The surface covered by this nanobody consisted mainly of two neighbouring loops and the helical residues beside them, where exposed backbone and a small nonpolar patch lay among charged side chains. It belonged to the methylated-DNA--protein-cysteine methyltransferase of Eubacteriales, a DNA repair protein.

Target sequence: MSSSVRKEVLLMGGKEIIKYSYREVLQGDYKWPIFVASTSQGLSMLKIGELEGLKEKLFSWVKRWVPEGEVLFECDRFHEDVYAQLEEYFAGKRQEFTLPLDDRGTDFQKRVWEELRKIPYGTTCSYGDIAEKIGNPKGPRAVGLANNRNPIAIITPCHRVVGKSGSLVGYASGLDHKERLLKLEGVNF

Starting nanobody (VHH): EVQLVESGGGLVQAGGSLRLSCAASGFTSSSLTMYWYRQAPGKEREWVAAITKDGYAWYADSVKGRFTISRDNSKNTVYLQMNSLKPEDTAVYYCNVRLGGEGEPLTQYWGQGTQVTVSS

Computed backbone of the complex, before any changes:
């Protein structure tokens, strides 16, 4: 049996395409500056912030995880679906997302992020709660670090993890964004 | 029509137990996250517990270790087992579900509530 099938897959596989786009998404009068990046496998990055700084983070991410990838500034149909679901979320009309994800990270980070996605809309938990649910292999502090490195904000709901007694701690795009997301979800603190 | 009917509340002494039930009709609860909330006199309604469609249970810090949420999909019913009850648990307890999404408006549905009173 020849290896030509593998050679044809490699020749036909081409280079991985990473697309990114940037859009202000409305919540009432508030404008969320949303950066989105994707691979052929799904959504890889959703971040809140300024375009140029987030482009630099994307290029670093590509160098690490998709080193032969080609980066394009393009809002395709998949990105339109991402923005459409975010629009519904900010309008209070969506609490779960149905988008394929390609969040790359260490095995520990991915375990944390998978557990974060199980936190229901409108609830909160502690880093200790997440550590316990994944068997506490590295403790709550390591969970906090992984939480802060979440590549896909909102959809992986790291904003739902709060300090003891409900105090707000750490958020990659700032505590005011974390508070606004929690208030949108009906969380009082 | 969507309905949620809570039952099982009552008067109990501190340290006691109660089991609340929420009978759901007009939708299949097993495919959704189901919530318990409570509202004490003069306070805002607060989240207590949730159970996802995959059976993951989440609890407010104030009830963790004492309350257990569960479901019986054959009866379309959600339960809240409340152990080691404290006077601070005195409240009307509400069952909640959120329906919609995917192009439909997301709407919250509430039951009428069941009173839990914990005496010292």
């Amino acid at each position: 049996m020849s290896s030509s099938v593998r050679k044809e897959v490699l020749l036909m596989g081409g280079k991985e395409i990473i697309k990114y786009s940037y859009r202000e998404v409305l919540q009432g009068d508030y404008k969320w500056p949303i950066f989105v990046a994707s691979t052929s496998q799904g959504l890889s990055m959703l971040k809140i912030g300024e375009l140029e700084g987030l482009k630099e983070k994307l290029f670093s991410w590509v160098k690490r995880w998709v080193p032969e990838g080609e980066v394009l500034f393009e809002c395709d149909r998949f990105h339109e679906d991402v923005y459409a679901q975010l629009e519904e979320y900010f309008a209070g009309k969506r609490q779960e997302f149905t988008l394929p994800l390609d969040d790359r990270g260490t095995d520990f980070q991915k375990r944390v992020w998978e557990e974060l996605r199980k936190i229901p809309y409108g609830t909160t938990c502690s880093y200790g709660d997440i550590a316990e649910k994944i068997g506490n292999p590295k403790g709550p502090r390591a969970v906090g670090l992984a939480n802060n490195r979440n590549p896909i904000a909102i959809i992986t709901p790291c904003h739902r993890v709060v300090g003891k007694s409900g105090s707000l701690v750490g958020y990659a795009s700032g505590l005011d964004h974390k508070e606004r997301l929690l208030k949108l979800e009906g969380v009082n603190f | 029509e969507v309905q949620l009917v809570e039952s099982g509340g009552g008067l109990v002494q501190a340290g006691g137990s109660l089991r609340l039930s929420c009978a759901a009709s007009g939708f299949t609860s097993s495919s959704l996250t189901m919530y318990w909330y409570r509202q004490a006199p003069g306070k805002e309604r607060e989240w207590v517990a949730a159970i996802t469609k995959d059976g993951y249970a989440w609890y407010a810090d104030s009830v963790k270790g004492r309350f257990t949420i569960s479901r019986d999909n054959s009866k379309n019913t959600v339960y809240l087992q409340m152990n080691s009850l404290k006077p601070e648990d005195t409240a009307v307890y509400y069952c909640n579900v959120r329906l919609g999404g995917e192009g439909e408006p997301l709407t919250q549905y509430w039951g009428q509530g069941t009173q839990v009173t914990v005496s010292s």

All structures were computed, and each change in binding reflects how a structure prediction model rated the mutant's interface, with nothing measured. Residues are numbered sequentially along each chain, without an antibody numbering scheme.

At the start, the binder's CDR1 and CDR2 lay over the target segment from K118 to K133, while CDR3 reached the target loop around K93. Each mutant was built on and compared with the working design, the best sequence up to that point.

## Mutant 1: T52M

T52M in CDR2 was a large predicted loss for binding. The threonine had only grazed target K118 and P120, and with methionine the model found no reliable placement for the binder. The longer side chain may have lacked room there. T52 was kept.

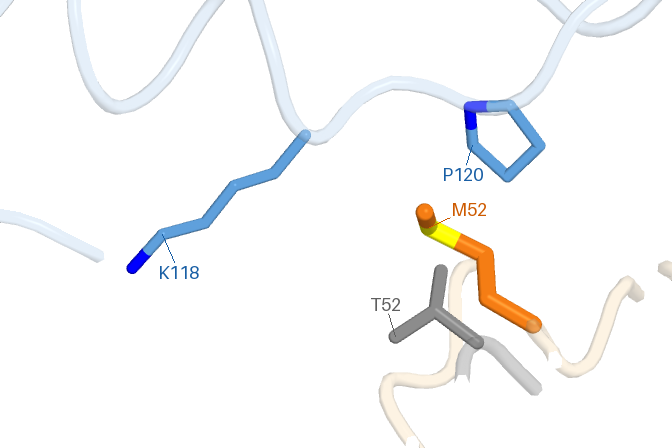
T52M beside target K118 and P120, with the old side chain in gray, the new one in orange and target residues in blue. In every panel, a dashed line is a polar contact in that particular model; only those that persist from model to model count as bonds in the text.

## Mutant 2: Y35E, Y56N and A57T

According to the model, Y35E in CDR1 with Y56N and A57T in CDR2 likely diminished binding greatly. Binder Y35 had hydrogen-bonded to the backbone of target Y121 and rested against target T123. Binder Y56 had lain along target K118 and hydrogen-bonded to it, while the backbone of A57 bonded to target K133. The mutant gave no dependable complex and was discarded. Removing two aromatic rings was a plausible cause, although the mutations could not be judged separately.

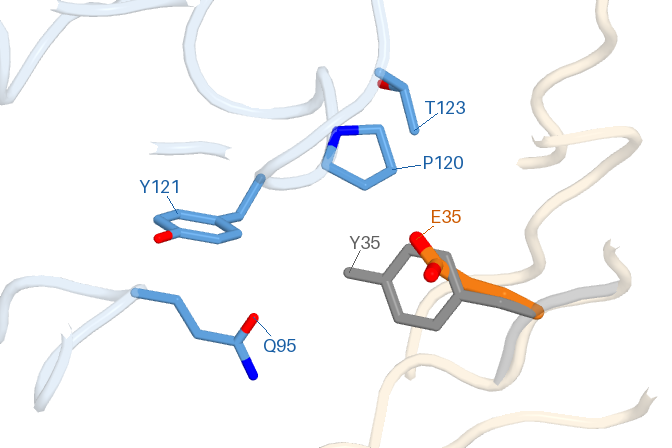
Y35E, laid onto the earlier design's pose, with target Q95, P120, Y121 and T123.

## Mutant 3: W58Y

With W58Y in CDR2, the binder was predicted to be about on par with the working design. Tryptophan had hydrogen-bonded to the backbone of target K118 and covered target K118, I119, P120, C125, I130 and K133. Tyrosine preserved the bond and most of the packing, losing C125 and I130. A smaller aromatic ring with a hydrogen-bond donor apparently sufficed, but it offered no advantage, and W58 stayed.

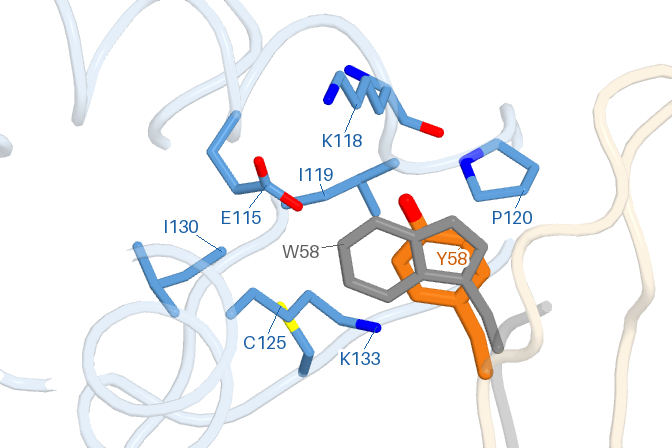
W58Y among target K118, I119, P120, C125, I130 and K133.

## Mutant 4: T107K

T107K in CDR3 improved predicted affinity over the working design. Neither threonine nor lysine made a lasting contact with the target, so the contacts did not explain the gain. K107 was carried forward.

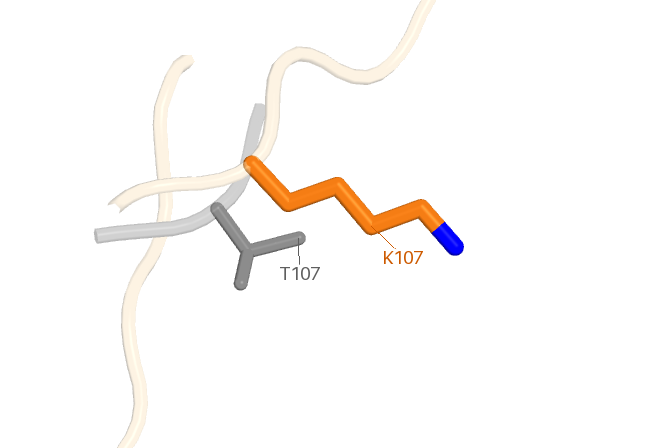
T107K, with no target residue near enough to be drawn.

## Mutant 5: Y35S, Y59N and R98N

Modelled binding with Y35S, Y59N and R98N worsened sharply. Binder Y35 had engaged target Y121 and T123, R98 in CDR3 had leaned on target Q95 and Y121, and Y59 in CDR2 had no regular partner. The mutant could not be placed with confidence and was dropped. Shortening both side chains that met target Y121 may have undermined the interface, but their separate effects were unknown.

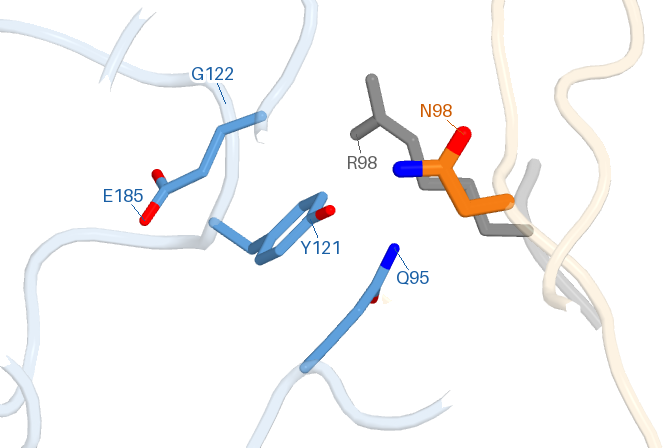
R98N near target Q95, Y121, G122 and E185.

## Mutant 6: Y35Q

Y35Q alone was a large loss for computed binding, and no credible bound arrangement remained. Glutamine can donate a hydrogen bond, but it is shorter and more flexible than tyrosine. The rigid ring probably served both to cover target T123 and to hold its hydroxyl at the backbone of target Y121. Y35 was retained.

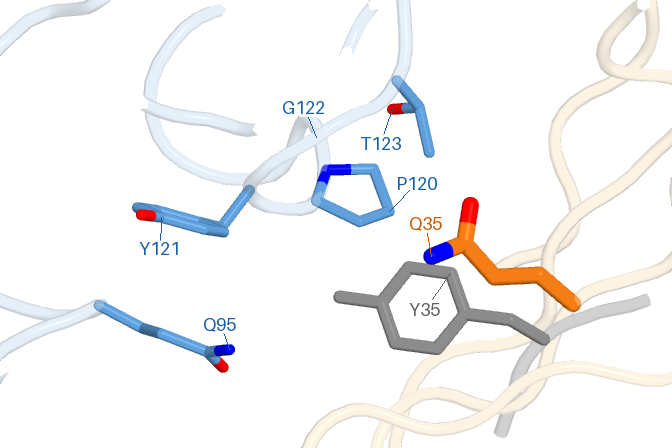
Y35Q with target Q95, P120, Y121, G122 and T123.

## Mutant 7: L106Q

The model indicated that L106Q in CDR3 likely diminished binding. Leucine had packed against target K93 and Q95 while its backbone hydrogen-bonded to that of target G92. Glutamine kept the packing but lost the bond. A nonpolar side chain may have sat better on the hydrocarbon portions of these polar residues, helping to align the main chain. The mutation was not adopted.

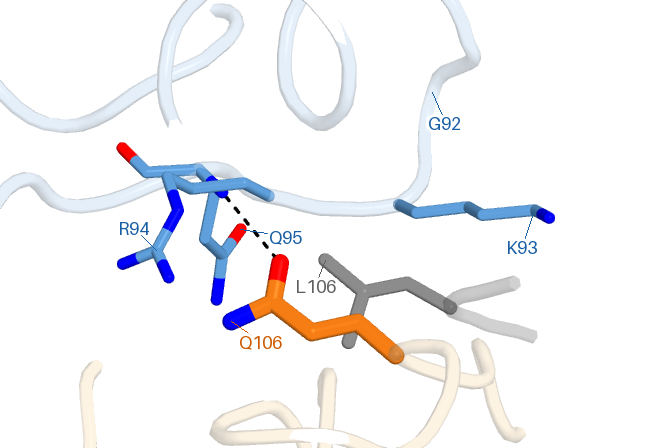
L106Q beside target G92, K93, R94 and Q95.

## Mutant 8: W58E

With W58E, the binder was predicted to be far looser than the working design. The broad contact of tryptophan around target I119 and P120 gave way to an uncertain complex. Glutamate has neither a ring nor a side-chain donor for the backbone of target K118, and its charge is costly to bury. Since tyrosine had been tolerated, the site appeared to favor an aromatic group over an acid, despite the target lysines nearby. W58 remained.

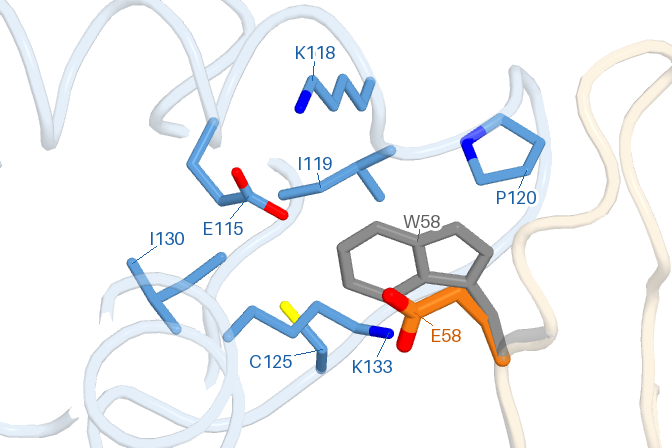
W58E, laid onto the earlier design's pose, with target E115, K118, I119, P120, C125, I130 and K133.

## Mutant 9: T33R

T33R in CDR1 left predicted affinity greatly diminished. Threonine had sat against target P120, whereas the arginine mutant had no trustworthy pose. A long, charged side chain was probably a poor fit so close to the proline ring, and the mutation was set aside.

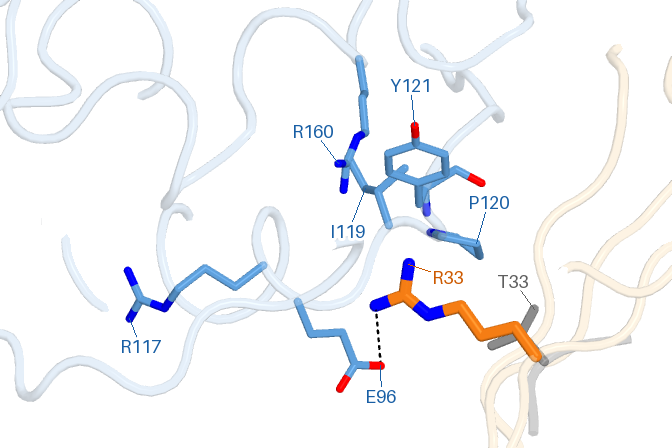
T33R near target E96, R117, P120, Y121 and R160.

## Mutant 10: A50I

Computed binding with A50I in CDR2 worsened severely. Alanine had just brushed target P120 and T123, and isoleucine left the model unsure where the binder belonged. As at binder position 52, a light contact apparently did not mean that there was space to fill. A50 was kept.

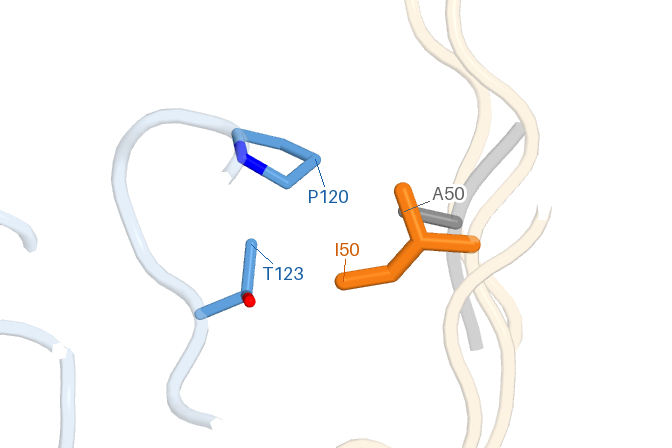
A50I beside target P120 and T123.

## Mutant 11: T33H

T33H was a predicted loss for binding, though a smaller one than T33R. Histidine formed a hydrogen bond to target E96 but gave up the packing on target P120, and binder P105 lost its contact with target K93. The new bond seemingly did not repay these losses. Both substitutions pointed to a preference for a compact residue, and T33 stayed.

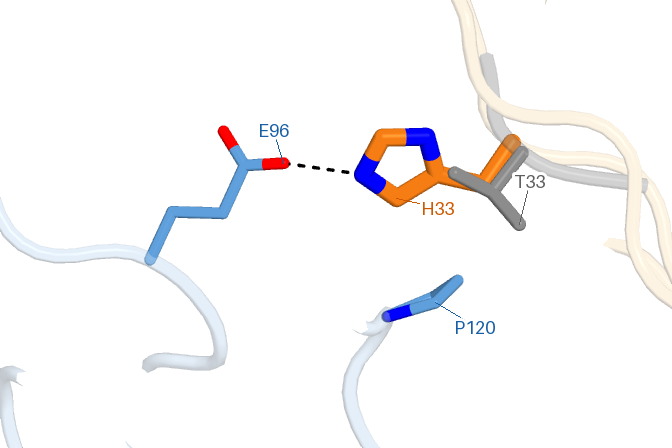
T33H with target E96 and P120.

## Mutant 12: G100N

By the model's account, G100N in CDR3 likely enhanced binding greatly. Glycine had made no consistent contact, whereas asparagine hydrogen-bonded to the backbone of target K93. Its short amide side chain may have anchored CDR3 to the exposed edge of that loop.

Other contacts shifted too and may have contributed. Binder R98 exchanged packing on target Q95 for a hydrogen bond to it from its own backbone, and binder L106 reached target Y121. Binder A50 replaced T52 against target P120, while binder P105 ceased to pack on target K93. N100 joined K107 in the working design.

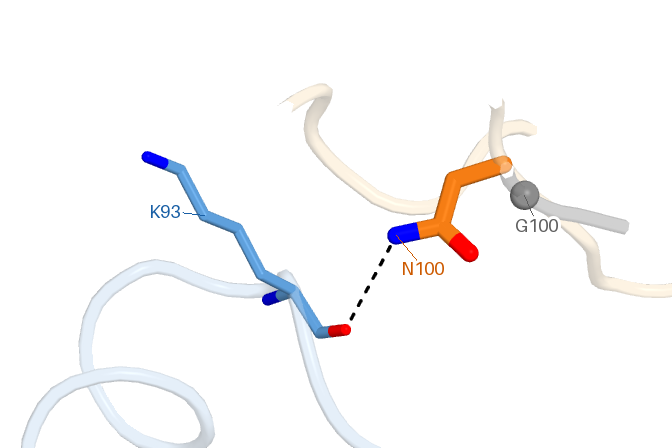
G100N beside target K93.

## Mutant 13: N100V, G103D and E104D

With N100V, G103D and E104D in CDR3, the binder was expected to be much looser. All three positions had faced target K93: N100 bonded to its backbone, G103 bonded to it through the binder's main chain, and E104 skimmed it. No convincing complex emerged, and the mutant was discarded. Valine cannot make the amide's hydrogen bond, and replacing glycine may have restricted the loop, but neither explanation was tested alone.

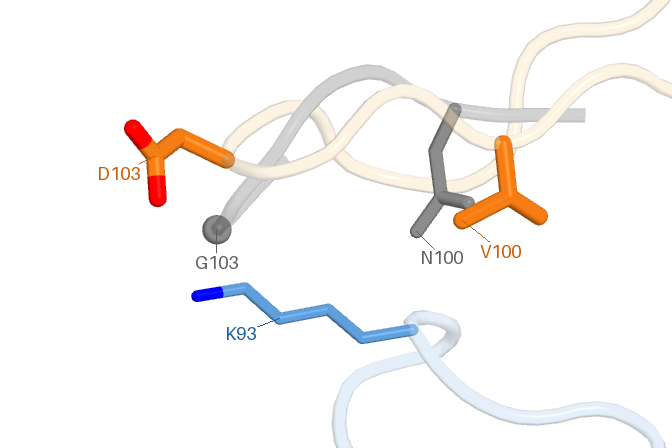
N100V and G103D near target K93.

## Mutant 14: R98K, E102S and L106I

Together, R98K, E102S and L106I in CDR3 raised predicted affinity above that of the working design. Binder K98 preserved the main-chain hydrogen bond to target Q95 and the packing on target Y121, while position 102 still had no stable contact. Binder I106 kept the backbone pairing with target G92 and the packing on target G92, K93, Q95 and Y121, and added R94. Binder T52 also took over from A50 against target P120.

Branched isoleucine may have fitted the target loop more closely, but the gain could be assigned only to the set. All three mutations were carried forward.

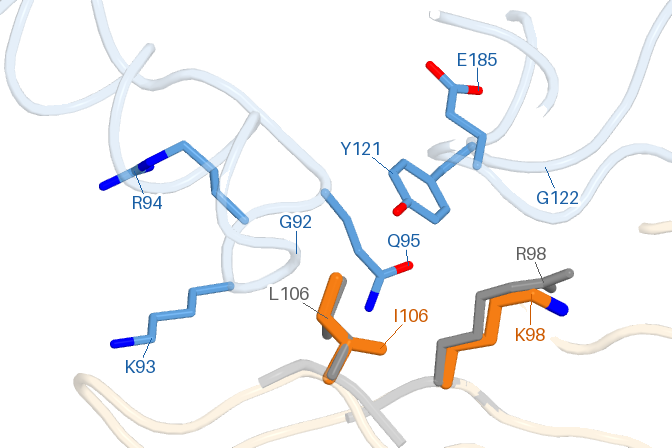
L106I and R98K with target G92, K93, R94, Q95 and Y121.

## Mutant 15: A57T

Predicted binding with A57T held. The hydrogen bond to target K133 came from the binder's backbone and survived the exchange, which probably explained the tolerance. This suggested that the tyrosine mutations had caused the loss in mutant 2, although the background sequence differed. A57 was retained.

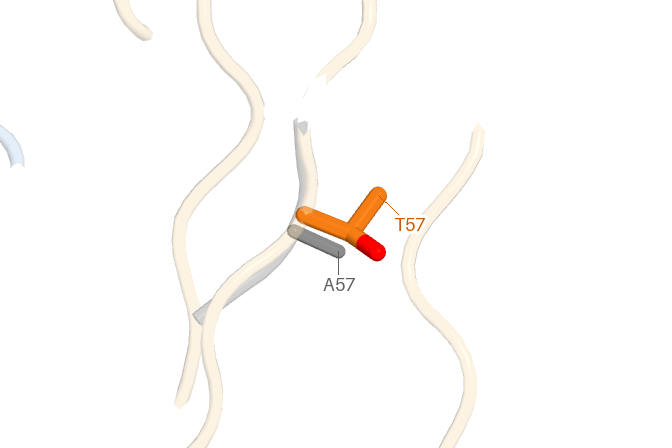
A57T, with no target residue close enough to be drawn.

## Mutant 16: L99R

L99R in CDR3 was about neutral for modelled binding. Leucine and arginine each made only glancing contact with target Q95, so the side chain probably contributed little to the interface. L99 stayed.

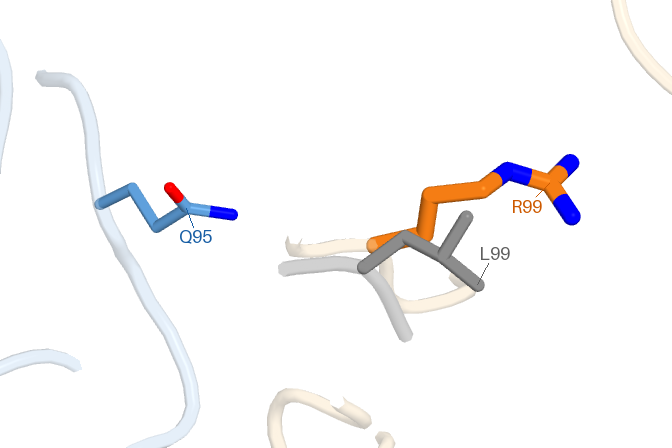
L99R near target Q95.

## The resulting design

The best design was mutant 14, which carried R98K, G100N, E102S, L106I and T107K, all in CDR3. It was predicted to bind far better than the starting nanobody, and its interface was modelled with confidence.

Final sequence: EVQLVESGGGLVQAGGSLRLSCAASGFTSSSLTMYWYRQAPGKEREWVAAITKDGYAWYADSVKGRFTISRDNSKNTVYLQMNSLKPEDTAVYYCNVKLNGSGEPIKQYWGQGTQVTVSS

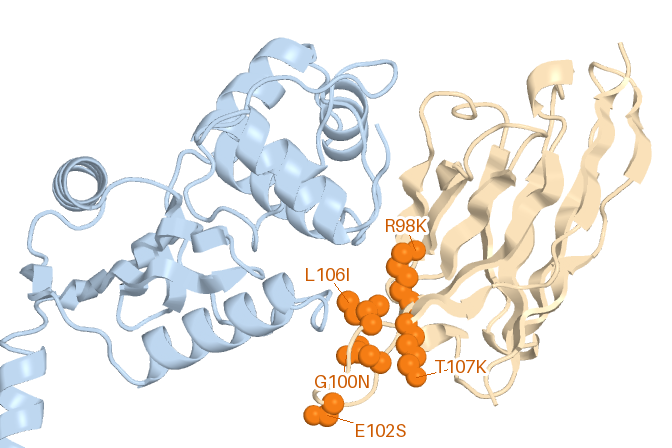
The whole final complex, with the target in pale blue, the binder in pale orange and side chains that differ from the start as orange spheres.

Around target P120, the predictions favored aromatic residues accompanied by small neighbours. Binder Y35 and W58 each combined ring packing with a hydrogen bond to target backbone, and tyrosine was an acceptable substitute at 58. Binder positions 33, 50 and 52 fared best with compact side chains. Further support in the model came from binder W47 on target T123 and binder Y56 on target K118, with salt bridges from binder K53 and K64 to target E96 and D129, respectively, though none of these was mutated alone.

Along the target loop from G92 to Q95, the predictions favored a CDR3 held by hydrogen bonds involving backbone, with asparagine at 100, leucine or isoleucine at 106, and a long basic residue at 98 against target Y121. Lysine at binder position 107 was favored for no evident structural reason, and positions 57 and 99 tolerated the changes tried. The predictions argued against adding bulk at binder positions 33, 50 or 52, replacing the rings at 35 or 58 with nonaromatic polar groups, and putting a polar side chain at 106.